Changing an antibody Fv against a PC4 C-terminal domain-containing protein

The target is a transcriptional coactivator p15 (PC4) C-terminal domain-containing protein from Nitrospinae bacterium RIFCSPLOWO2_12_FULL_45_22.

Target sequence: MSQENKLVAEIQKNDLEVVRVSLTEYKGKDYFDIRLYYREDGDWRPTKKGLTLAIGLLPELKKAIQALDKALTQQQKKEL

Starting Fv, numbered sequentially along each chain: VH: QVQLQQSGAELVKPGASVKISCKASGYTFTKHDMNWVKQRPGKGLEWIGQIQTSTGFVNYNGKFKGKATLTADKSSSTAYMQFSSLTSEDSAVYFCARDRPPQFDDEEYWGQGTTLTVSS VL: DIQMTQTTSSLSASLGDRVSISCRASQDVKKELNWYQQKPDGTVKLLIHYTNKLQSGVPSRFSGSGFGTDYSLTITNLEQEDIATYFCQQDFLYPLTFGAGTKLEIK

Backbone model:
């Protein structure tokens, strides 16, 4: 018996939707999952909208997010 | 030309195991995930799961977790589905289907189907 | 799991007719609703994704509509090649689920 997901972080999108960042394992390999969840009957259920990547790609994702932050214009930064 | 060629029909006894193949050609195998679908007459279509061909990760329908095992071999561009402990309820036609990534105008393609008959 | 109901199991129509096939979800699927065609030889293809978006190569006489729990596929100017079984499918929540299908026959 293994845990299917370990919840690491959660971003509230609205009252009915959250984005969850999770760690997971399948057949001895480690992955991370970033996925939209929908509220159903007091529970959060995974939607098809998301991605699962091998853990070794985490440094590249960090680099991509840093590039996104750098690309924001001064007007766009006011929305932060 | 995109093609998904599935292995041939199987006639097996209850309790046996079987492995169905789906060989892809005409596209880059690891750029598309592969779905598997079960069809019994009068029961419609059931989604078994999806394998991410690039990573090997599988999203299973909970109904089939433990019954079906999805794998992919990048070197032969072939997806596999293996069943264990077969029963008559597993008699069906099984399809592989290449997904349609949302960011491209790529199409969804289905294999021709593999008939599995479990007979006592 | 989200149950998809196609109450009409078979439908007879004439060449040139307009028909509509209904699909009801057990809960709101947020327009994440697809339509598939299965020809008598068993081949399956996606016709429409996200309620009303036609796949490449699908004739414009096919259209889809709906929201919430109620969706439909409409075929106008029926042709012989439209003899098939039509399935709806939701891809809003895992597990993905299909309707039982509606078989279209031409008189």
């Amino acid at each position: 018996m293994s845990q299917e997901n370990k919840l690491v972080a959660e971003i509230q999108k609205n009252d009915l939707e959250v984005v969850r960042v999770s760690l997971t394992e399948y057949k001895g390999k480690d992955y991370f999952d970033i996925r939209l969840y929908y509220r159903e009957d007091g529970d959060w259920r995974p939607t098809k909208k998301g991605l699962t990547l091998a853990i070794g790609l985490l440094p590249e994702l960090k680099k991509a997010i840093q590039a996104l932050d750098k690309a924001l214009t001064q007007q766009q930064k006011k929305e932060l | 030309q995109v093609q998904l060629q599935q292995s041939g029909a199987e006639l097996v006894k209850p309790g046996a195991s079987v492995k169905i193949s789906c060989k892809a050609s005409g596209y880059t195998f690891t750029k598309h995930d592969m779905n598997w679908v079960k069809q019994r007459p009068g029961k419609g279509l059931e989604w078994i799961g999806q394998i991410q061909t690039s990573t090997g990760f599988v999203n299973y329908n909970g109904k089939f977790k433990g019954k079906a095992t999805l794998t992919a071999d990048k070197s032969s561009s072939t997806a596999y589905m293996q069943f264990s402990s077969l029963t008559s309820e597993d008699s069906a036609v099984y399809f592989c289907a290449r997904d349609r990534p949302p960011q491209f105008d790529d199409e969804e393609y289905w294999g021709q189907g593999t008939t599995l008959t479990v007979s006592s | 799991d989200i149950q998809m109901t196609q109450t009409t199991s078979s439908l007879s129509a004439s060449l040139g007719d307009r028909v509509s096939i209904s699909c009801r979800a057990s809960q709101d699927v947020k327009k994440e609703l697809n339509w598939y065609q299965q020809k008598p030889d068993g081949t399956v293809k996606l016709l429409i994704h996200y309620t009303n978006k036609l796949q490449s190569g699908v004739p414009s006489r096919f259209s889809g509509s709906g929201f919430g729990t109620d969706y439909s596929l409409t075929i106008t100017n029926l042709e012989q090649e439209d003899i098939a079984t039509y399935f709806c499918q939701q891809d809003f929540l895992y597990p993905l689920t299909f309707g039982a299908g509606t078989k279209l026959e031409i008189k």

All structures and outcomes here come from a prediction model rather than measurement, and real binding may differ.

The starting Fv, our first reference, has no reliably modelled position on the target, so its contacts are unknown. What does VL Lys30Arg, in CDR-L1, do?

Result: The score is essentially unchanged, and the reference stays. The swap keeps the positive charge, and the placement remains uncertain.

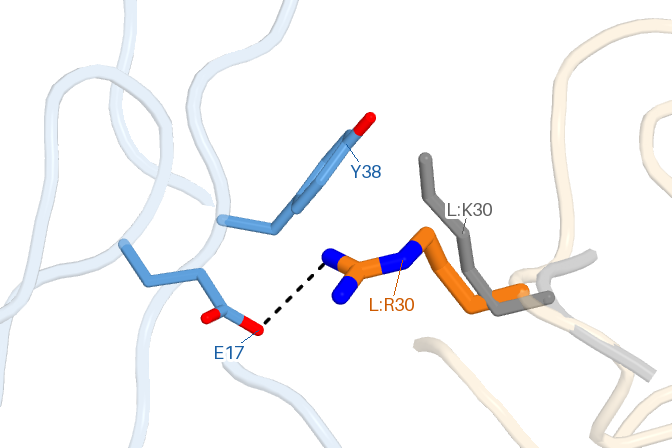
VL Lys30Arg near target Glu17 and Tyr38, with the old side chain gray, the new one orange and target residues blue. In every panel, a dashed line is a polar contact in that particular model; the text goes by what most predictions agree on, which may be fewer bonds.

What happens when VH Gln52Tyr and Gly56Val in CDR-H2 are combined with VL Tyr94Met in CDR-L3, all sites without known contacts?

Result: The mutant underperforms in silico and is dropped. It still has no dependable position, so contacts cannot explain the decline.

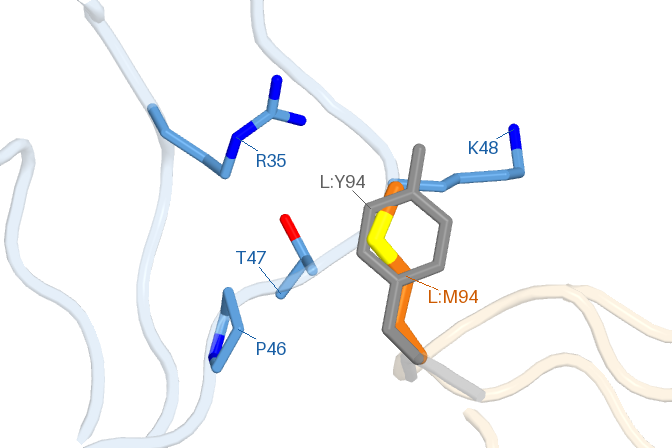
VL Tyr94Met with target Arg35, Pro46, Thr47 and Lys48.

How do VH Thr55Asn, VH Phe57Arg and VL Gln27Tyr fare together, again with no established contacts?

Result: They are predicted to bind worse and are discarded. Trading an aromatic ring for a charge could cost packing, but the docking is too uncertain to tell.

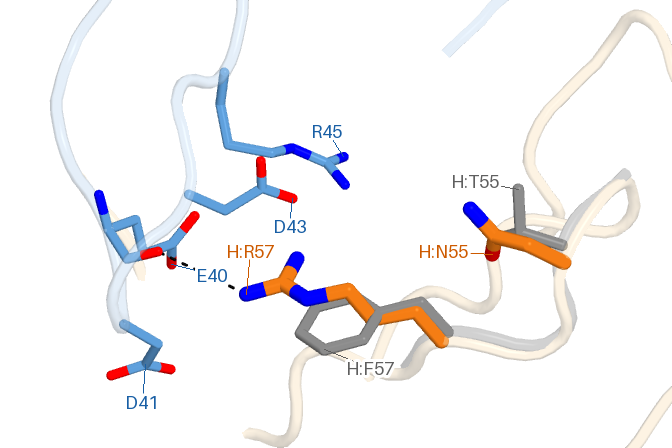
VH Phe57Arg and Thr55Asn with target Glu40, Asp41, Asp43 and Arg45, the old binder overlaid on the new pose.

VL Leu93 is a hydrophobic CDR-L3 residue with no known partner. What follows from Leu93Arg?

Result: The mutant is inferior by the score and is not kept. A positive charge here brings no settled binding mode.

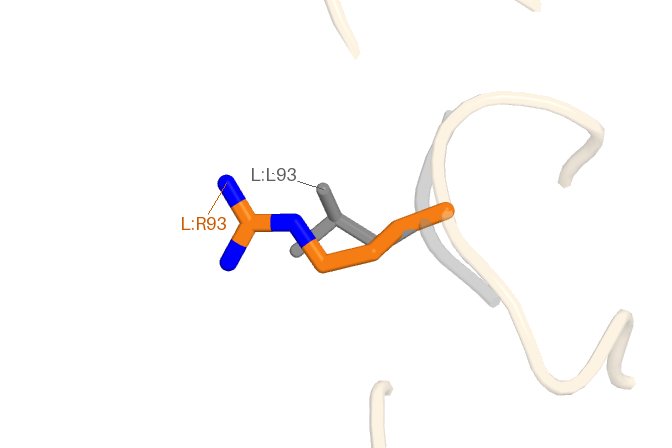
VL Leu93Arg, the old binder overlaid on the new pose, with no target residue close enough to draw.

In the same unplaced loop, VL Asp91Phe removes a charge and Tyr94Gly removes a ring. What is their joint effect?

Result: Binding is predicted to be worse, so the reference stands. No trustworthy contacts emerge to say which change matters.

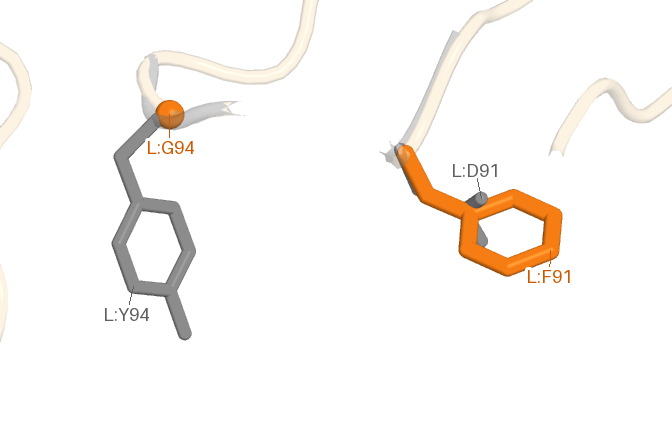
VL Tyr94Gly and Asp91Phe, the old binder overlaid on the new pose, with no target residue within drawing range.

What about VL Asp91Ser and Tyr94Pro with VH Thr55Gly, where the old contacts are likewise unknown?

Result: This combination underperforms in silico and is set aside. Glycine and proline can reshape loops, but the model gives no firm complex in which to check this.

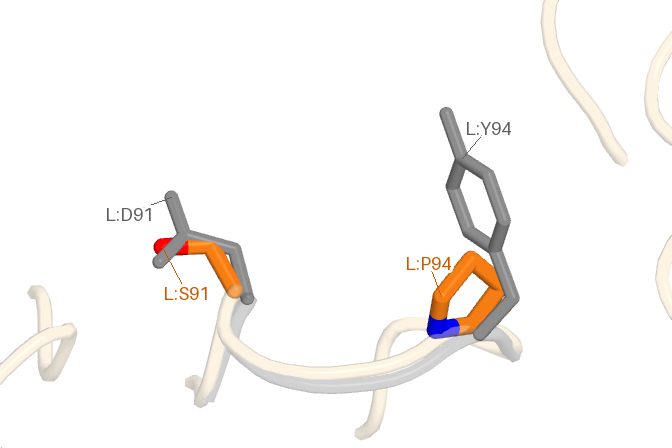
VL Tyr94Pro and Asp91Ser, the old binder overlaid on the new pose, with no target residue nearby.

VH Gln52Thr, VH Thr55Tyr and VL Tyr94Gln also replace residues without assigned partners. How does this mutant compare?

Result: It is inferior by the score, and the starting Fv remains the reference. Its placement is unresolved, leaving the cause open.

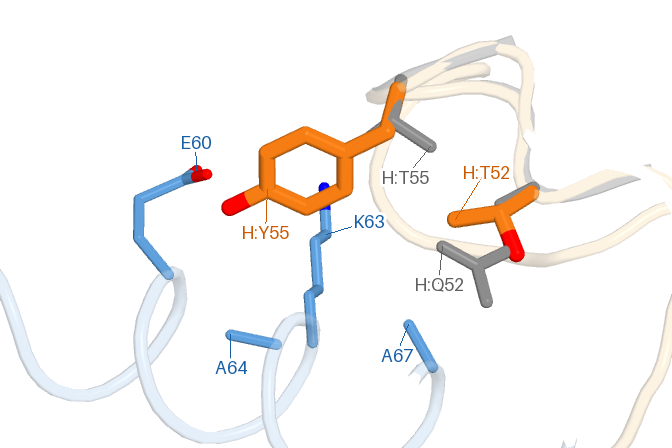
VH Thr55Tyr and Gln52Thr with target Glu60, Lys63, Ala64 and Ala67, the old binder overlaid on the new pose.

VH Gly56Phe adds a ring to CDR-H2, while Val58Ala trims a nearby side chain. Neither old residue has known contacts. What happens?

Result: The modelled interface improves, and this mutant becomes the reference. The Fv now has a defined position. VH Ala58 rests against target Tyr26, while VH Phe56 only grazes target Tyr26, Lys29 and Tyr31. The smaller residue at 58 may let the loop approach this aromatic patch, though either change could be responsible.

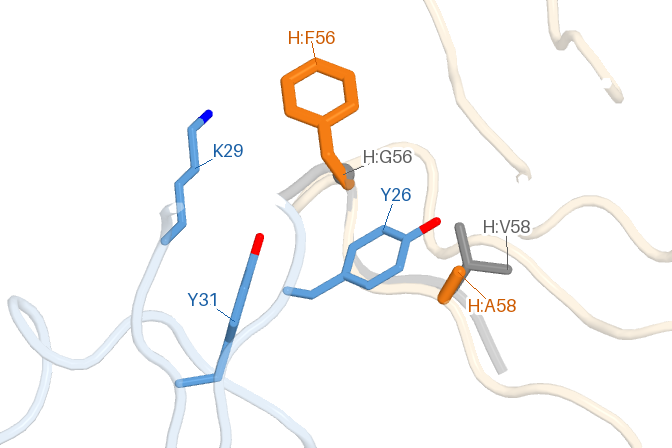
VH Val58Ala and Gly56Phe with target Tyr26, Lys29 and Tyr31.

VH Phe57 now lies against target Thr24, Tyr26, Tyr31 and Thr52. VL Gln27 touches target Glu40, and VL Leu93 touches target Arg45 and Thr47. What do VH Phe57Tyr, VL Gln27Val and VL Leu93Tyr do together?

Result: The mutant is predicted to bind better, and all three changes enter the reference. VH Tyr57 keeps the ring's packing and adds a hydrogen bond to target Gln3. VL Tyr93 sits against target Tyr38 and Thr47, while VL Val27 hardly reaches target Glu40. Nearby, VL Phe92 gains packing on target Thr47 and Lys49 and a backbone hydrogen bond with Lys48, although VL Asp91 stops packing against that lysine. The tyrosines plausibly help, but their effects are not separated.

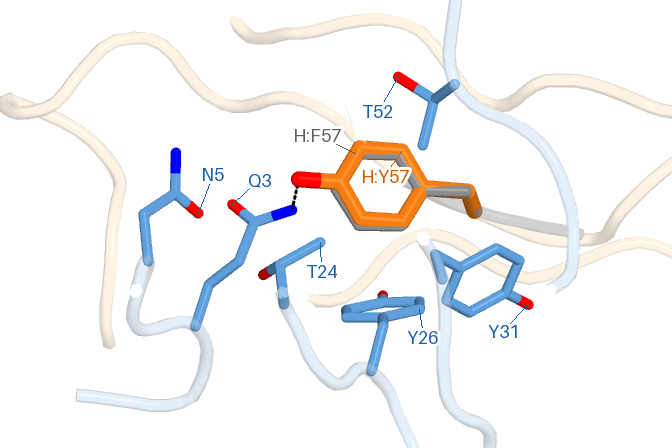
VH Phe57Tyr with target Gln3, Asn5, Thr24, Tyr26, Tyr31 and Thr52.

VH Tyr57Leu and VL Tyr93Ile put aliphatic side chains in place of those rings, which contact the target's Tyr26 patch and its Tyr38 and Thr47, respectively. What is the outcome?

Result: The modelled interface deteriorates sharply, and the mutant is rejected. The Fv no longer docks reliably, suggesting that hydrophobicity cannot substitute for a broad ring at one or both sites.

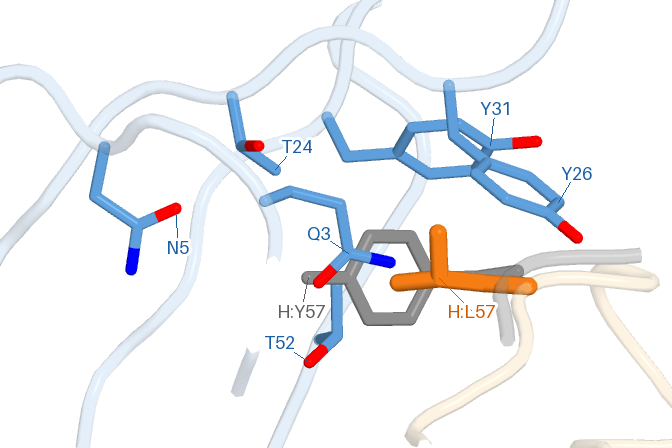
VH Tyr57Leu with target Gln3, Asn5, Thr24, Tyr26, Tyr31 and Thr52.

VL Phe92 packs against target Thr47 and Lys49 and pairs its backbone with that of Lys48. What does Phe92Leu do?

Result: The score is about level, so the reference keeps Phe92. Leucine retains the backbone bond and the Lys49 contact but loses Thr47, while the backbone of VL Asp1 gains a hydrogen bond to target Glu40. The ring appears dispensable.

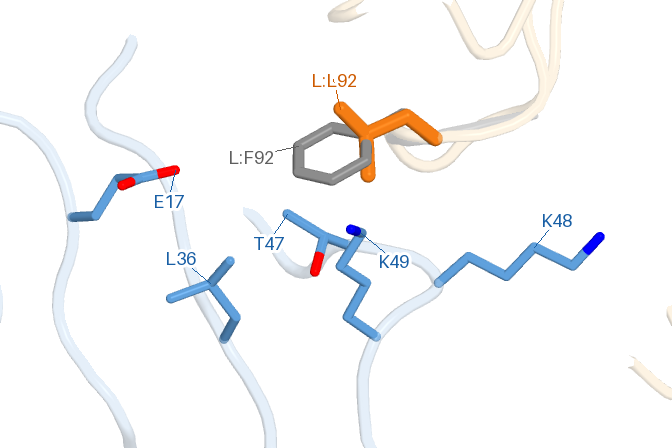
VL Phe92Leu with target Glu17, Leu36, Thr47, Lys48 and Lys49.

Starting from those same contacts with target Thr47, Lys48 and Lys49, how does VL Phe92Pro compare?

Result: It outperforms the reference in silico by a wide margin and replaces it. Proline keeps the backbone bond and packs against both lysines. New hydrogen bonds link VH Gln52 to target Thr52, VH Tyr57 to target Thr24, and the VL Asp1 backbone to target Glu40. Since leucine also produced that last bond, a likelier explanation is that proline's rigidity holds CDR-L3 in a shape that seats both chains well.

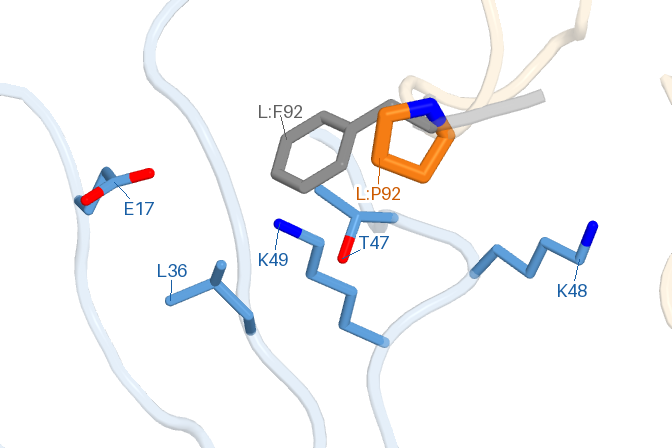
VL Phe92Pro with target Glu17, Leu36, Thr47, Lys48 and Lys49.

The VH Thr55 backbone bonds to target Tyr31, VL Pro92 meets target Lys48 and Lys49, and VL Pro95 brushes target Arg45. What comes of VH Thr55Trp with VL Pro92Tyr and Pro95Trp?

Result: Predicted binding is far worse, and none of the changes is kept. The defined docking disappears. Bulky rings may crowd the interface, or losing the prolines may loosen CDR-L3.

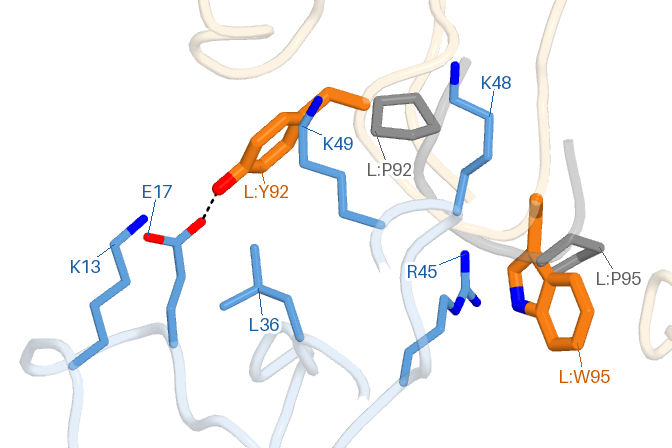
VL Pro92Tyr and Pro95Trp with target Lys13, Glu17, Leu36, Arg45, Lys48 and Lys49.

VL Asp91 packs against target Lys48 and forms a salt bridge with it. VL Tyr94 lies along target Pro46, Thr47 and Lys48, its backbone bonding to Tyr38 and Pro46. How do Asp91Pro and Tyr94Gly fare together?

Result: The mutant is markedly inferior by the score and is discarded. No reliable placement survives, probably because the pair removes both a charge partner for Lys48 and a large packing surface.

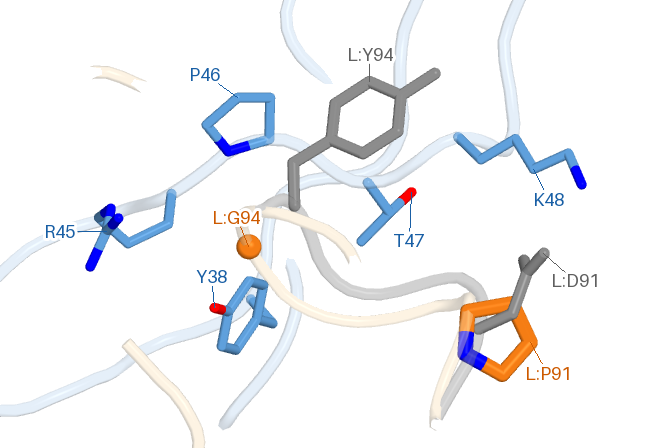
VL Tyr94Gly and Asp91Pro with target Tyr38, Arg45, Pro46, Thr47 and Lys48, the mutant overlaid on the earlier pose.

VH Tyr57 hydrogen-bonds to target Gln3 and Thr24 and packs against them, as well as Tyr26, Tyr31 and Thr52. What does Tyr57Ala do alone?

Result: The modelled interface deteriorates greatly, so tyrosine stays. Alanine only skims target Tyr26, and VH Ala58 and Tyr60 lose their hold on that residue too. New packing by VH Thr55, VH Phe56 and VL Pro92 does not compensate. The ring seems both to anchor the loop and to position its neighbours.

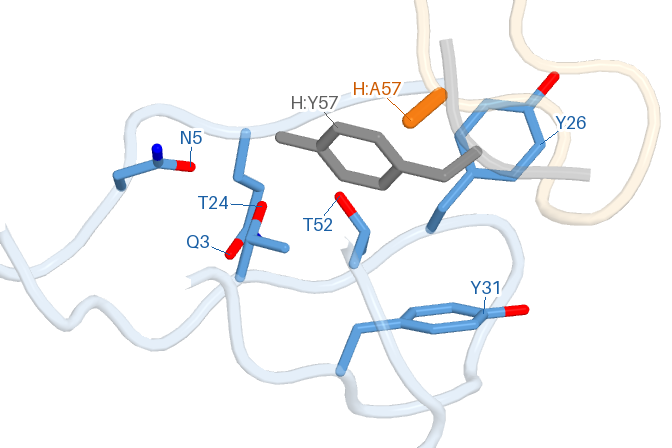
VH Tyr57Ala with target Gln3, Asn5, Thr24, Tyr26, Tyr31 and Thr52.

VL Val27 makes no consistent contact with the target. What happens when Val27Gln restores the starting residue?

Result: The mutant is superior by the score and becomes the reference. Glutamine hydrogen-bonds to the backbone of target Arg39, which valine's short, nonpolar side chain cannot do. The earlier gain that included valine therefore probably came from the accompanying changes.

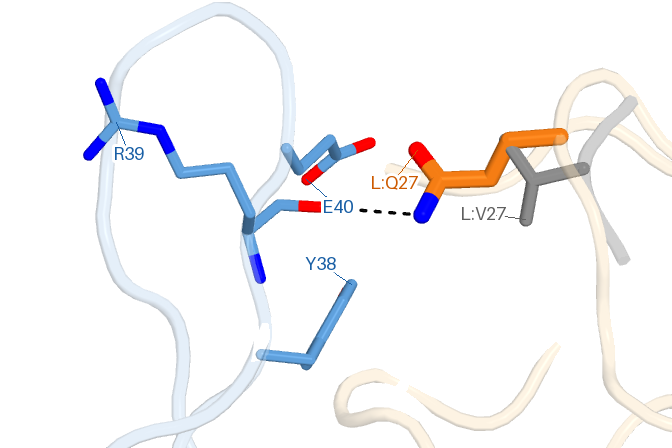
VL Val27Gln with target Tyr38, Arg39 and Glu40.

This last reference is the best design overall, with a confidently modelled interface and far better predicted binding than the start. It carries VH Gly56Phe, Phe57Tyr and Val58Ala, and VL Phe92Pro and Leu93Tyr.

Final sequence: VH: QVQLQQSGAELVKPGASVKISCKASGYTFTKHDMNWVKQRPGKGLEWIGQIQTSTFYANYNGKFKGKATLTADKSSSTAYMQFSSLTSEDSAVYFCARDRPPQFDDEEYWGQGTTLTVSS VL: DIQMTQTTSSLSASLGDRVSISCRASQDVKKELNWYQQKPDGTVKLLIHYTNKLQSGVPSRFSGSGFGTDYSLTITNLEQEDIATYFCQQDPYYPLTFGAGTKLEIK

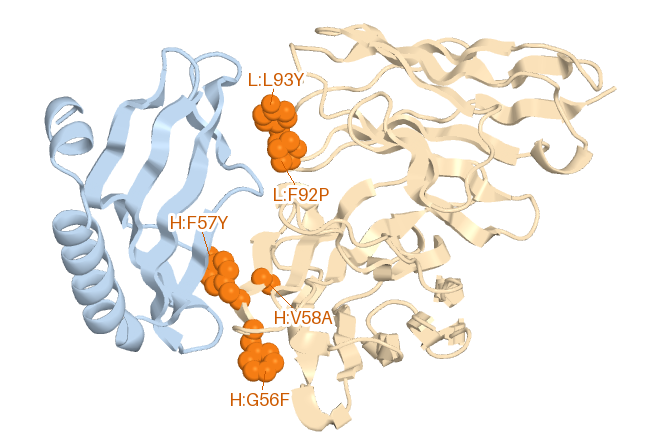
The final complex, with the target pale blue, the binder pale orange and side chains that differ from the start as orange spheres.

The predictions favor a binder that holds two patches. Around target Thr24, Tyr26 and Tyr31, they favor tyrosine at VH 57 for packing and hydrogen bonding, supported by VH Gln52 and Tyr60. VH Phe56 and the small Ala58 are supported only as a pair.

Along target Pro46 to Lys49, they favor a rigid proline at VL 92, tyrosines at VL 93 and 94, and backbone hydrogen bonds. Acidic side chains meet the lysines, with VL Asp91 and VH Asp99 paired to target Lys48 and VL Glu32 to target Lys49. At the edge, glutamine at VL 27 is preferred to valine for reaching the target's Arg39 backbone.

The clearest thing to avoid is stripping the ring from VH 57. On the evidence of combined changes only, the predictions also disfavor replacing VL Asp91, Tyr93 or Tyr94, and adding bulky rings at VH 55 and VL 92 and 95.